Client: The target is an ABC transporter ATPase component from Enterobacterales, possibly just one domain of it.

Target sequence: MAPSWKWLTLTSTRAELDPERTVMDNLAEGKQEVMVNGRSRHVLGYLQDFLFHPKRAMTPVKALSGGERNRLLLAKIIP

Starting minibinder: SNPSPATLRFLRNLLIERKEDLKRVVKELEASGSSKDLIRMGKELISDIDEVLNAPFPPKVMKRKMIKIFDKIFSFGDLVAQQ

The two are predicted to dock like this:
Amino acid sequence: MAPSWKWLTLTSTRAELDPERTVMDNLAEGKQEVMVNGRSRHVLGYLQDFLFHPKRAMTPVKALSGGERNRLLLAKIIP
Amino acid sequence: SNPSPATLRFLRNLLIERKEDLKRVVKELEASGSSKDLIRMGKELISDIDEVLNAPFPPKVMKRKMIKIFDKIFSFGDLVAQQ
């Protein structure tokens, strides 16, 4: 097999994505805020830090590109 | 608001790991005779990581720059996977 590129899957994380739910719902589970390192952040603002426009936050995860999925995983795994 | 030191440390450590992965991938691309443009992209990403990690940016700027580099790394990964 050609060079391994498994580095970006973040598959060693505890995070899973529900492909039928939106970007926002996967991150905040229906809430308006998420906890990041013990601090509450507005979910849409937090997602914009990861290059997700508010309109894109309403997109089902199954419709994301691989790169977008990885950005969402990155946002989700920050303790 | 300013990202916490823990958030910055987490992103920094993850980016260092990605730099090591990029070095490995670039070496493999060179050995396989892959596109010179693709190899250059990988080397530029490694340089971008070093530049960000070694510069004294304010916390909000640092977080933004690291996330943009992650986005570039993910896009590069997609291109390499198509090889």

Consultant: Every structure and binding outcome here is a computer prediction, not a measurement.

Client: What happens on changing the binder's phenylalanine 74 to histidine?

Consultant: The mutant ranks worse. His74, in helix 3, still rests against target Asn70, but the binder loses contacts elsewhere with target Arg39 and Trp7. A smaller, more polar ring probably fills this spot less well.

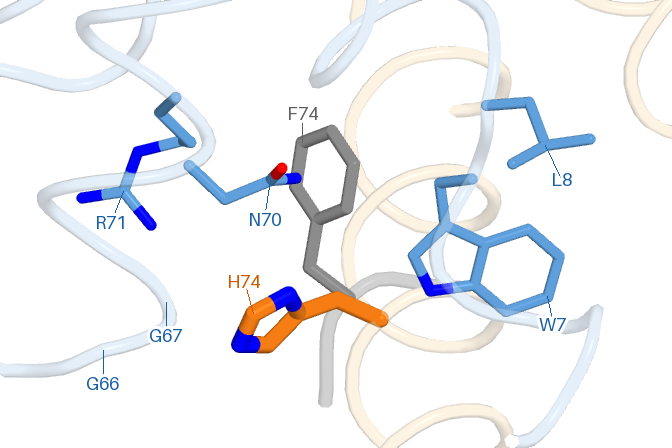
Phenylalanine 74 to histidine, with the old side chain gray, the new one orange, and target residues including Asn70 and Arg71 blue. The close-ups each come from a single predicted structure, whose polar contacts are dashed; only those that persist from model to model count as bonds in the text.

Client: And threonine 7 to isoleucine with phenylalanine 10 to tyrosine?

Consultant: Predicted affinity falls sharply, and the binder cannot be placed reliably. In helix 1, Thr7 hydrogen-bonds to target Asn37, while Phe10 lies against target Ile77, Ile78 and Pro79. One change removes a hydroxyl and the other brings one to a greasy patch; either could be responsible.

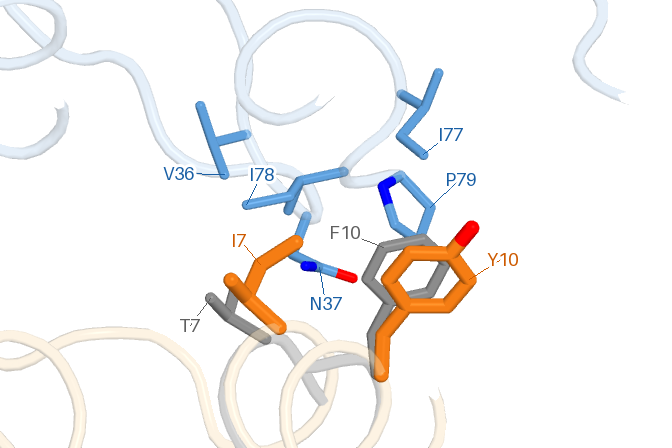
Threonine 7 to isoleucine and phenylalanine 10 to tyrosine, overlaid on the earlier pose beside target Asn37, Ile78 and Pro79.

Client: What about arginine 18 to lysine?

Consultant: It ranks better and becomes the current lead. Arg18, in helix 1, only grazes target Trp7 and Leu8, whereas Lys18 hydrogen-bonds to the backbone of target Trp7 and Thr9. Its compact amine seems to suit those carbonyls better than arginine's broad tip. Binder Ser4 and Asp78 also gain hydrogen bonds, to target Asn37 and Gly67 respectively.

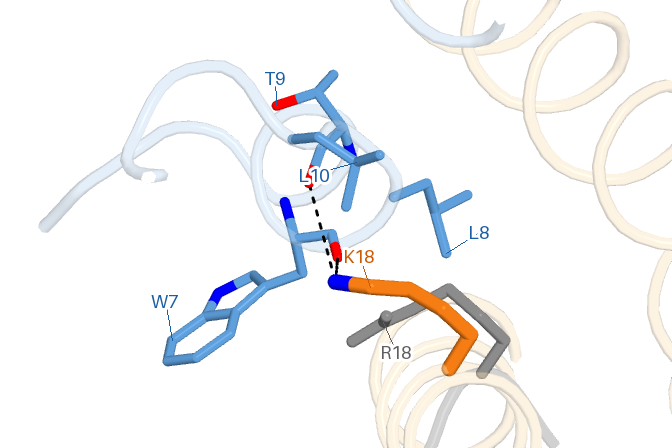
Arginine 18 to lysine, beside target Trp7, Leu8 and Thr9.

Client: Aspartate 21 to asparagine, together with aspartate 71 to serine?

Consultant: Predicted affinity rises, so both join the current lead. Asn21 keeps aspartate's contact with target Trp7 and adds a hydrogen bond to its backbone, plausibly because an amide can donate one. In helix 3, Ser71 gives up a contact with target Leu51 and trades a salt bridge with target Arg71 for a hydrogen bond. Neither change can be credited alone.

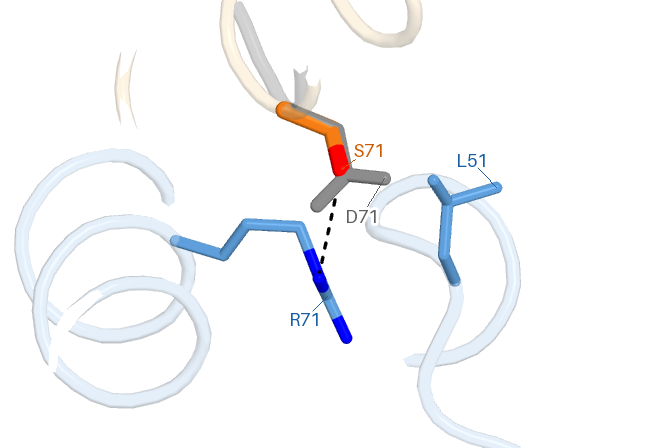
Aspartate 71 to serine, beside target Leu51 and Arg71.

Client: How about leucine 11 to phenylalanine and isoleucine 73 to leucine?

Consultant: This mutant ranks far worse, with no trustworthy binding arrangement. In the current lead, Leu11 nestles against target Leu74 and Ile78, and Ile73 against target Leu8. Both replacements stay hydrophobic, so shape may be the problem, perhaps a ring too bulky for position 11.

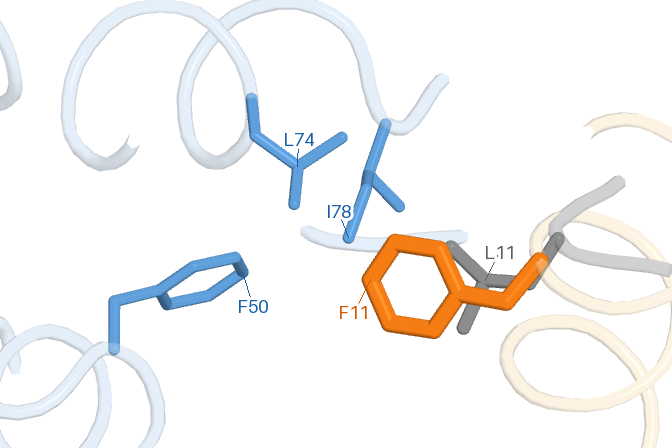
Leucine 11 to phenylalanine, with target Phe50, Leu74 and Ile78.

Client: What does threonine 7 to phenylalanine do?

Consultant: Predicted affinity drops steeply. Thr7 sits against target Ile78, but the ring goes to target Asp49 and Phe50 instead. The binder repositions, and its Phe10 leaves target Ile77 and Pro79. I infer that the original site has little room for a larger side chain.

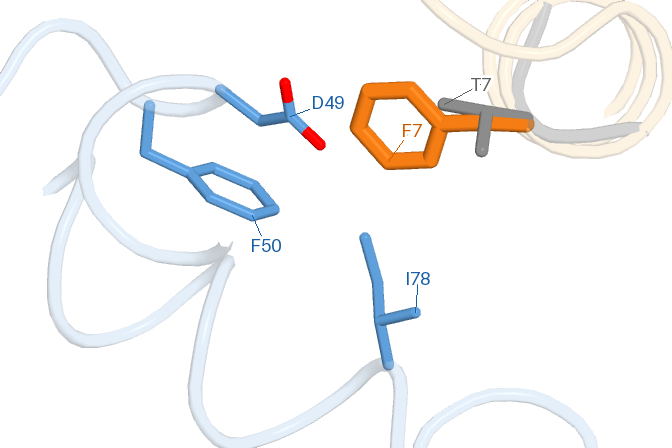
Threonine 7 to phenylalanine, with target Asp49, Phe50 and Ile78.

Client: And serine 4 to isoleucine plus leucine 22 to phenylalanine?

Consultant: The pair ranks much worse. Ser4, in the opening loop, hydrogen-bonds to target Asn37; isoleucine's side chain cannot, and finds no lasting partner. In helix 1, position 22 switches from target Leu8 to Trp5. The binder settles differently, losing Lys18's bond to target Thr9, and either change could be the cause.

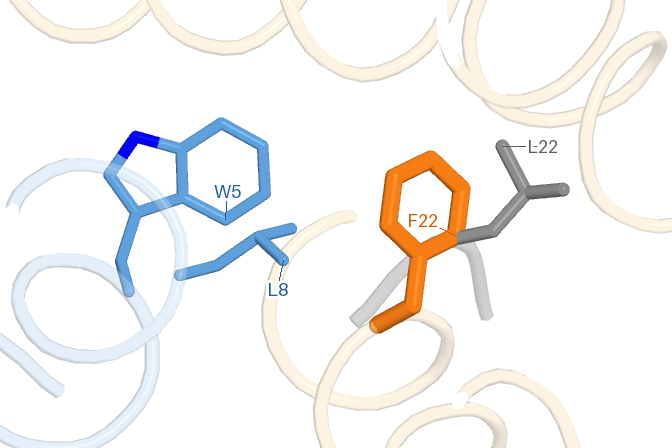
Leucine 22 to phenylalanine, beside target Trp5 and Leu8.

Client: Phenylalanine 74 to alanine with phenylalanine 76 to tryptophan?

Consultant: There is a large fall in predicted affinity. Phe74 spans target Leu10, Gly67, Asn70 and Arg71, while alanine reaches only Asn70. Binder Asp78 also loses hold of target Gly66 and Gly67. Trp76 preserves the contact with target Leu8, so I suspect the missing ring at 74, which would fit the histidine result.

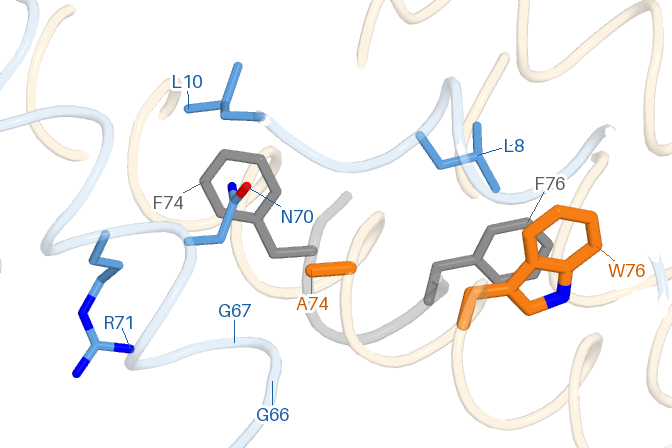
Phenylalanine 74 to alanine and phenylalanine 76 to tryptophan, with target Leu8, Leu10, Asn70 and Arg71.

Client: What about phenylalanine 70 to methionine and serine 75 to aspartate?

Consultant: The mutant ranks better, and the current lead takes both helix 3 changes. Met70 keeps the contact with target Leu74, and Asp75 just brushes target Gly67, where serine had no regular partner. Binder Phe74 now reaches target Leu74 too, while binder Ala6 and Thr7 engage target Pro79, the threonine hydrogen-bonding to its backbone. Flexible methionine may allow closer seating, though its share is uncertain.

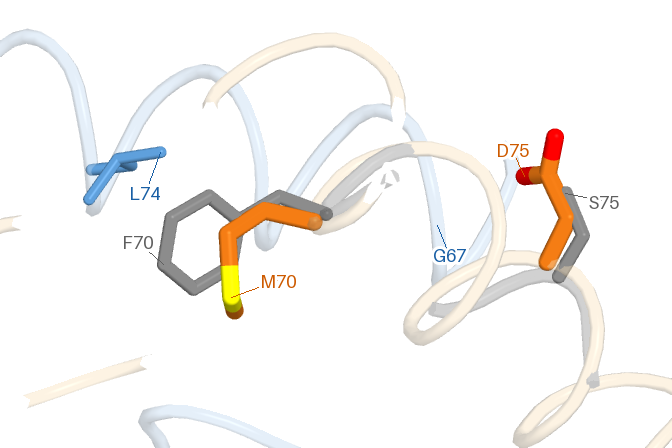
Phenylalanine 70 to methionine and serine 75 to aspartate, with target Gly67 and Leu74.

Client: Alanine 6 to valine, along with serine 71 to proline?

Consultant: Predicted affinity falls a long way. Position 6 moves from target Pro79 to Asn37, and binder Thr7 loses its bond to Pro79. Pro71 touches target Asn70 and forfeits serine's hydrogen bond to target Arg71. Proline may also distort helix 3, but the changes are not separated.

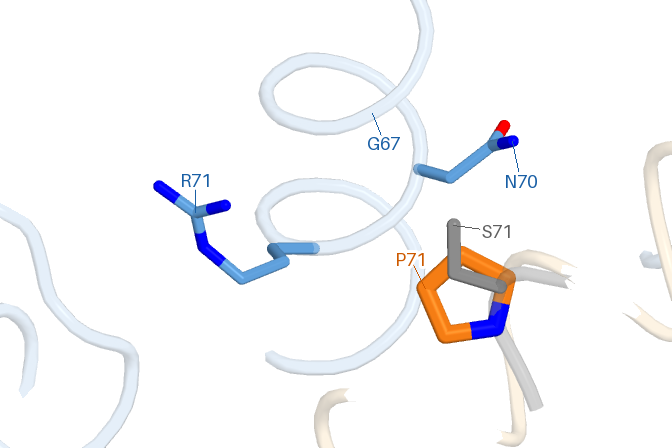
Serine 71 to proline, with target Gly67, Asn70 and Arg71.

Client: How does phenylalanine 76 to arginine fare?

Consultant: It ranks far worse. Phe76 covers target Leu8, whereas arginine holds on to nothing on the target. Binder Val25 also leaves Leu8, and binder Ala81 leaves target Trp5. A charged side chain appears ill suited to this hydrophobic cluster.

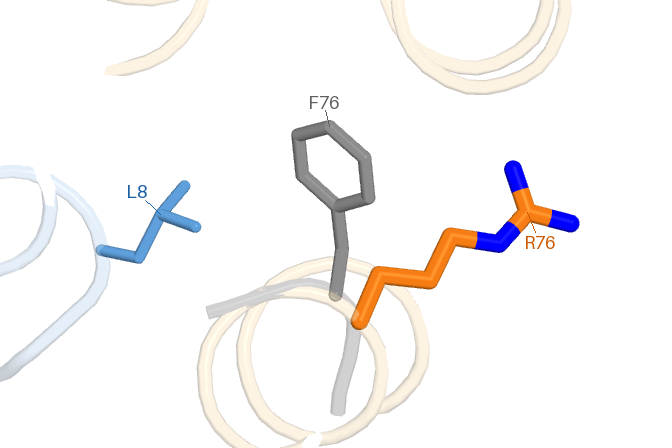
Phenylalanine 76 to arginine, beside target Leu8.

Client: And glutamate 28 to aspartate?

Consultant: Predicted affinity is essentially unchanged, and the current lead keeps glutamate. Both acids, in helix 1, merely skim target Ser4, so shortening the side chain probably has little to disturb.

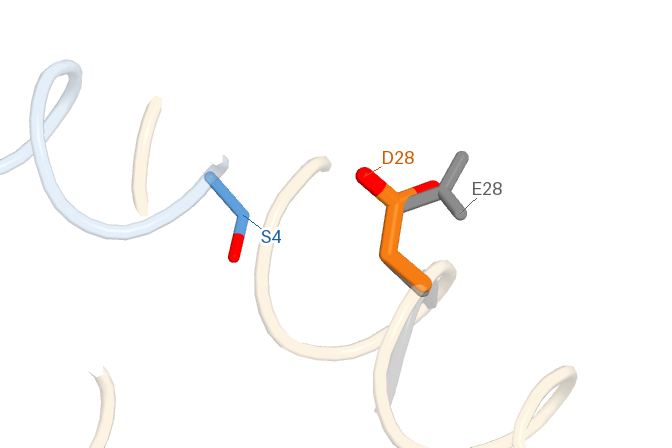
Glutamate 28 to aspartate, beside target Ser4.

Client: Lysine 68 to aspartate?

Consultant: That ranks far worse. Lys68, in helix 3, only grazes target Leu51, and aspartate makes no persistent contact. Yet the binder moves, losing its hold on target Pro79 and Leu10. The local contacts don't explain so large an effect; reversing the charge may act indirectly.

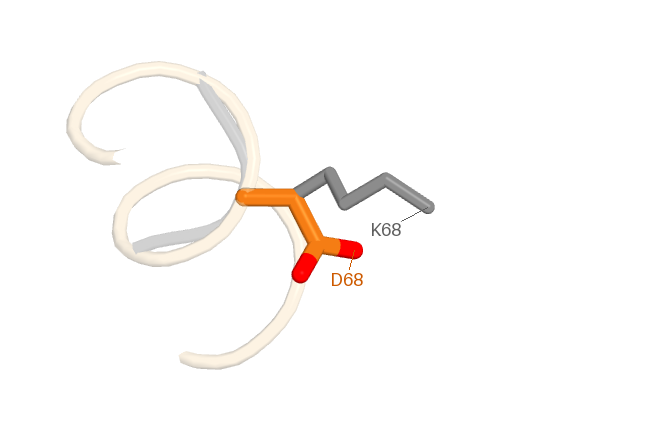
Lysine 68 to aspartate, with no target residue near enough to draw.

Client: What about serine 1 to aspartate with lysine 18 to serine?

Consultant: The predicted loss of affinity is large. Position 1 stays at the fringe, near target Arg39. Ser18 loses lysine's hydrogen bonds to the backbone of target Trp7 and Thr9, presumably being too short. That looks the likelier cause, although it is not isolated.

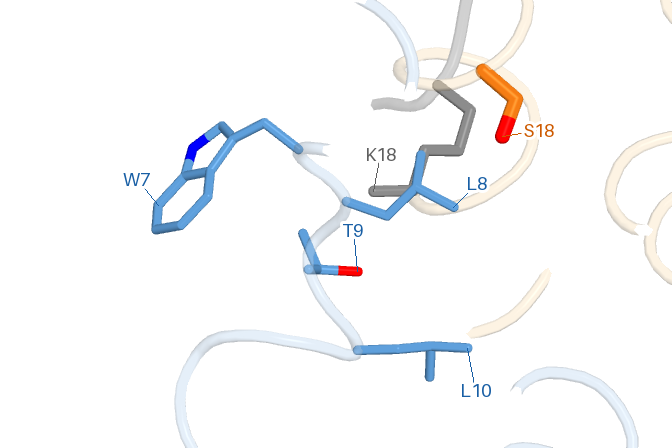
Lysine 18 to serine, beside target Trp7, Leu8 and Thr9.

Client: And leucine 11 to alanine with methionine 70 to tyrosine?

Consultant: The mutant ranks worse. Ala11 still touches target Ile78 but no longer reaches target Leu74. Tyr70 stays against that leucine, while binder Ala6 and Thr7 release target Pro79. A gap at 11 or the return of a rigid ring at 70 could each loosen the fit.

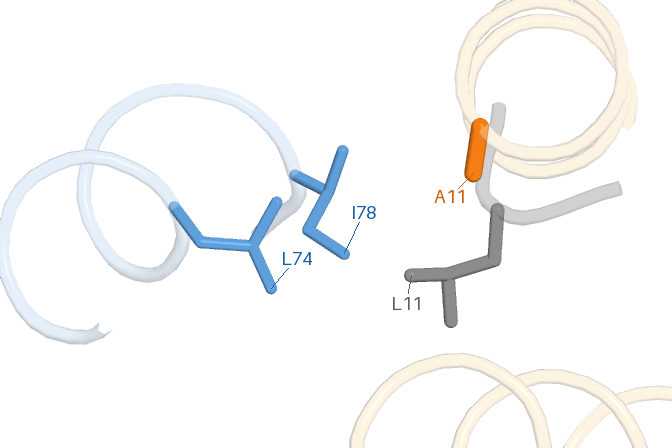
Leucine 11 to alanine, with target Leu74 and Ile78.

Client: Leucine 22 to tryptophan and aspartate 78 to leucine?

Consultant: Predicted affinity falls heavily, and the binder sits differently. Trp22 loses the contact with target Leu8, as phenylalanine did, hinting that rings fit poorly here. Asp78 lies against target Gly66 and hydrogen-bonds to the backbone of target Gly67; leucine gives up both and only brushes target Thr11. Either loss could matter.

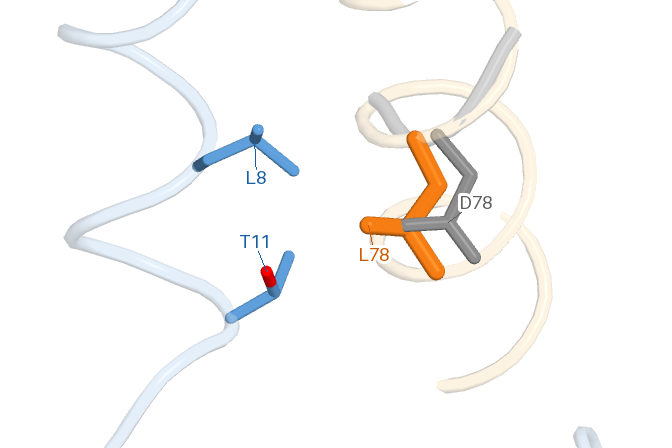
Aspartate 78 to leucine, with target Leu8 and Thr11.

Client: How about asparagine 2 to proline plus lysine 63 to methionine?

Consultant: This ranks much worse. Neither version of position 2 keeps a target contact. Lys63, in helix 3, forms a salt bridge with target Asp49 despite the like charge of target Arg41 nearby; neutral methionine touches target Phe50 instead. The lost bridge may be the cost, though proline could also reshape the opening loop, where binder Ser4 lets go of target Asn37.

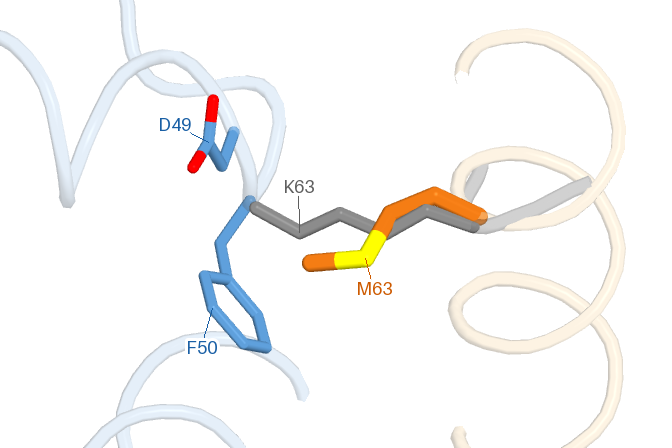
Lysine 63 to methionine, beside target Asp49 and Phe50.

Client: And threonine 7 to leucine?

Consultant: Predicted affinity drops sharply. Leucine loses threonine's hydrogen bond to the backbone of target Pro79 and makes only glancing contact with target Ile78 and its surroundings. The binder slides, pulling its Leu11 off Ile78. Every larger hydrophobic residue tried at 7 comes with a large decline, suggesting a need for something small and polar.

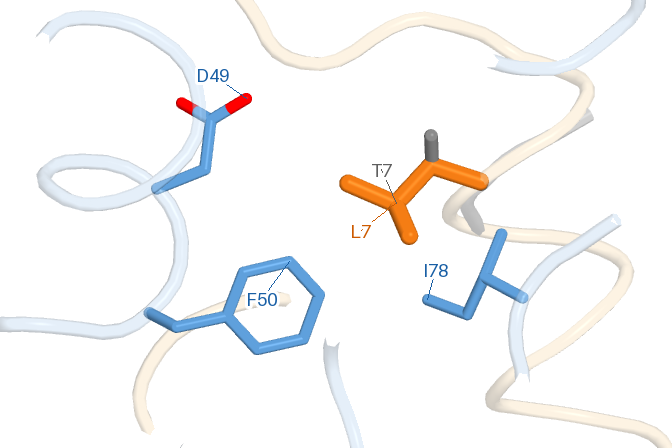
Threonine 7 to leucine, with target Asp49, Phe50 and Ile78.

Client: Which design is best overall?

Consultant: The current lead, which ranks far better than the start and has a confidently predicted interface. It carries arginine 18 to lysine, aspartate 21 to asparagine, phenylalanine 70 to methionine, aspartate 71 to serine and serine 75 to aspartate.

Its sequence: SNPSPATLRFLRNLLIEKKENLKRVVKELEASGSSKDLIRMGKELISDIDEVLNAPFPPKVMKRKMIKIMSKIFDFGDLVAQQ

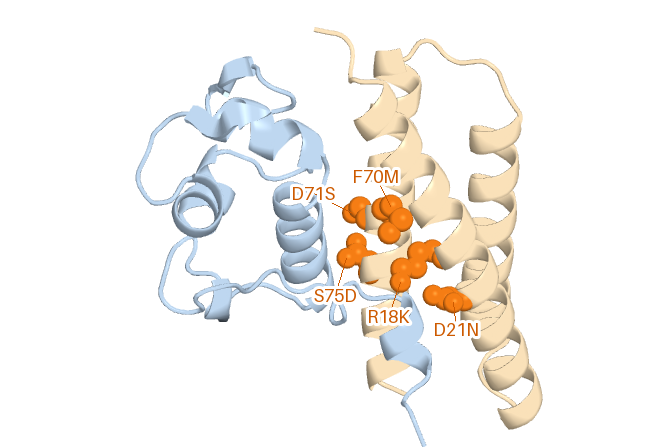
The whole final complex, with the target pale blue, the binder pale orange and side chains that differ from the start as orange spheres.

Client: So what does this target want from a binder?

Consultant: The predictions favor well-fitted hydrophobic side chains on helices 1 and 3. Binder Phe10, Leu11 and Met70 cover the target's patch from Leu74 to Pro79. Binder Leu22, Ile73 and Phe76 surround target Leu8, and binder Phe74 spreads a broad ring across target Leu10, Asn70 and Arg71.

They also favor polar groups that meet the target's backbone: a small threonine at 7 for Pro79, lysine at 18 for Trp7 and Thr9, asparagine at 21 for Trp7, and aspartate at 78 for Gly67. Binder Ser4, Lys63 and Ser71 pair with target Asn37, Asp49 and Arg71 respectively.

Single changes argue against bulk at 7, histidine at 74, arginine at 76 and aspartate at 68. Paired changes argue, less certainly, against rings at 11 and 22, proline at 71, shortening 11, 18 or 74, and hydrophobic replacements at 4, 63 or 78.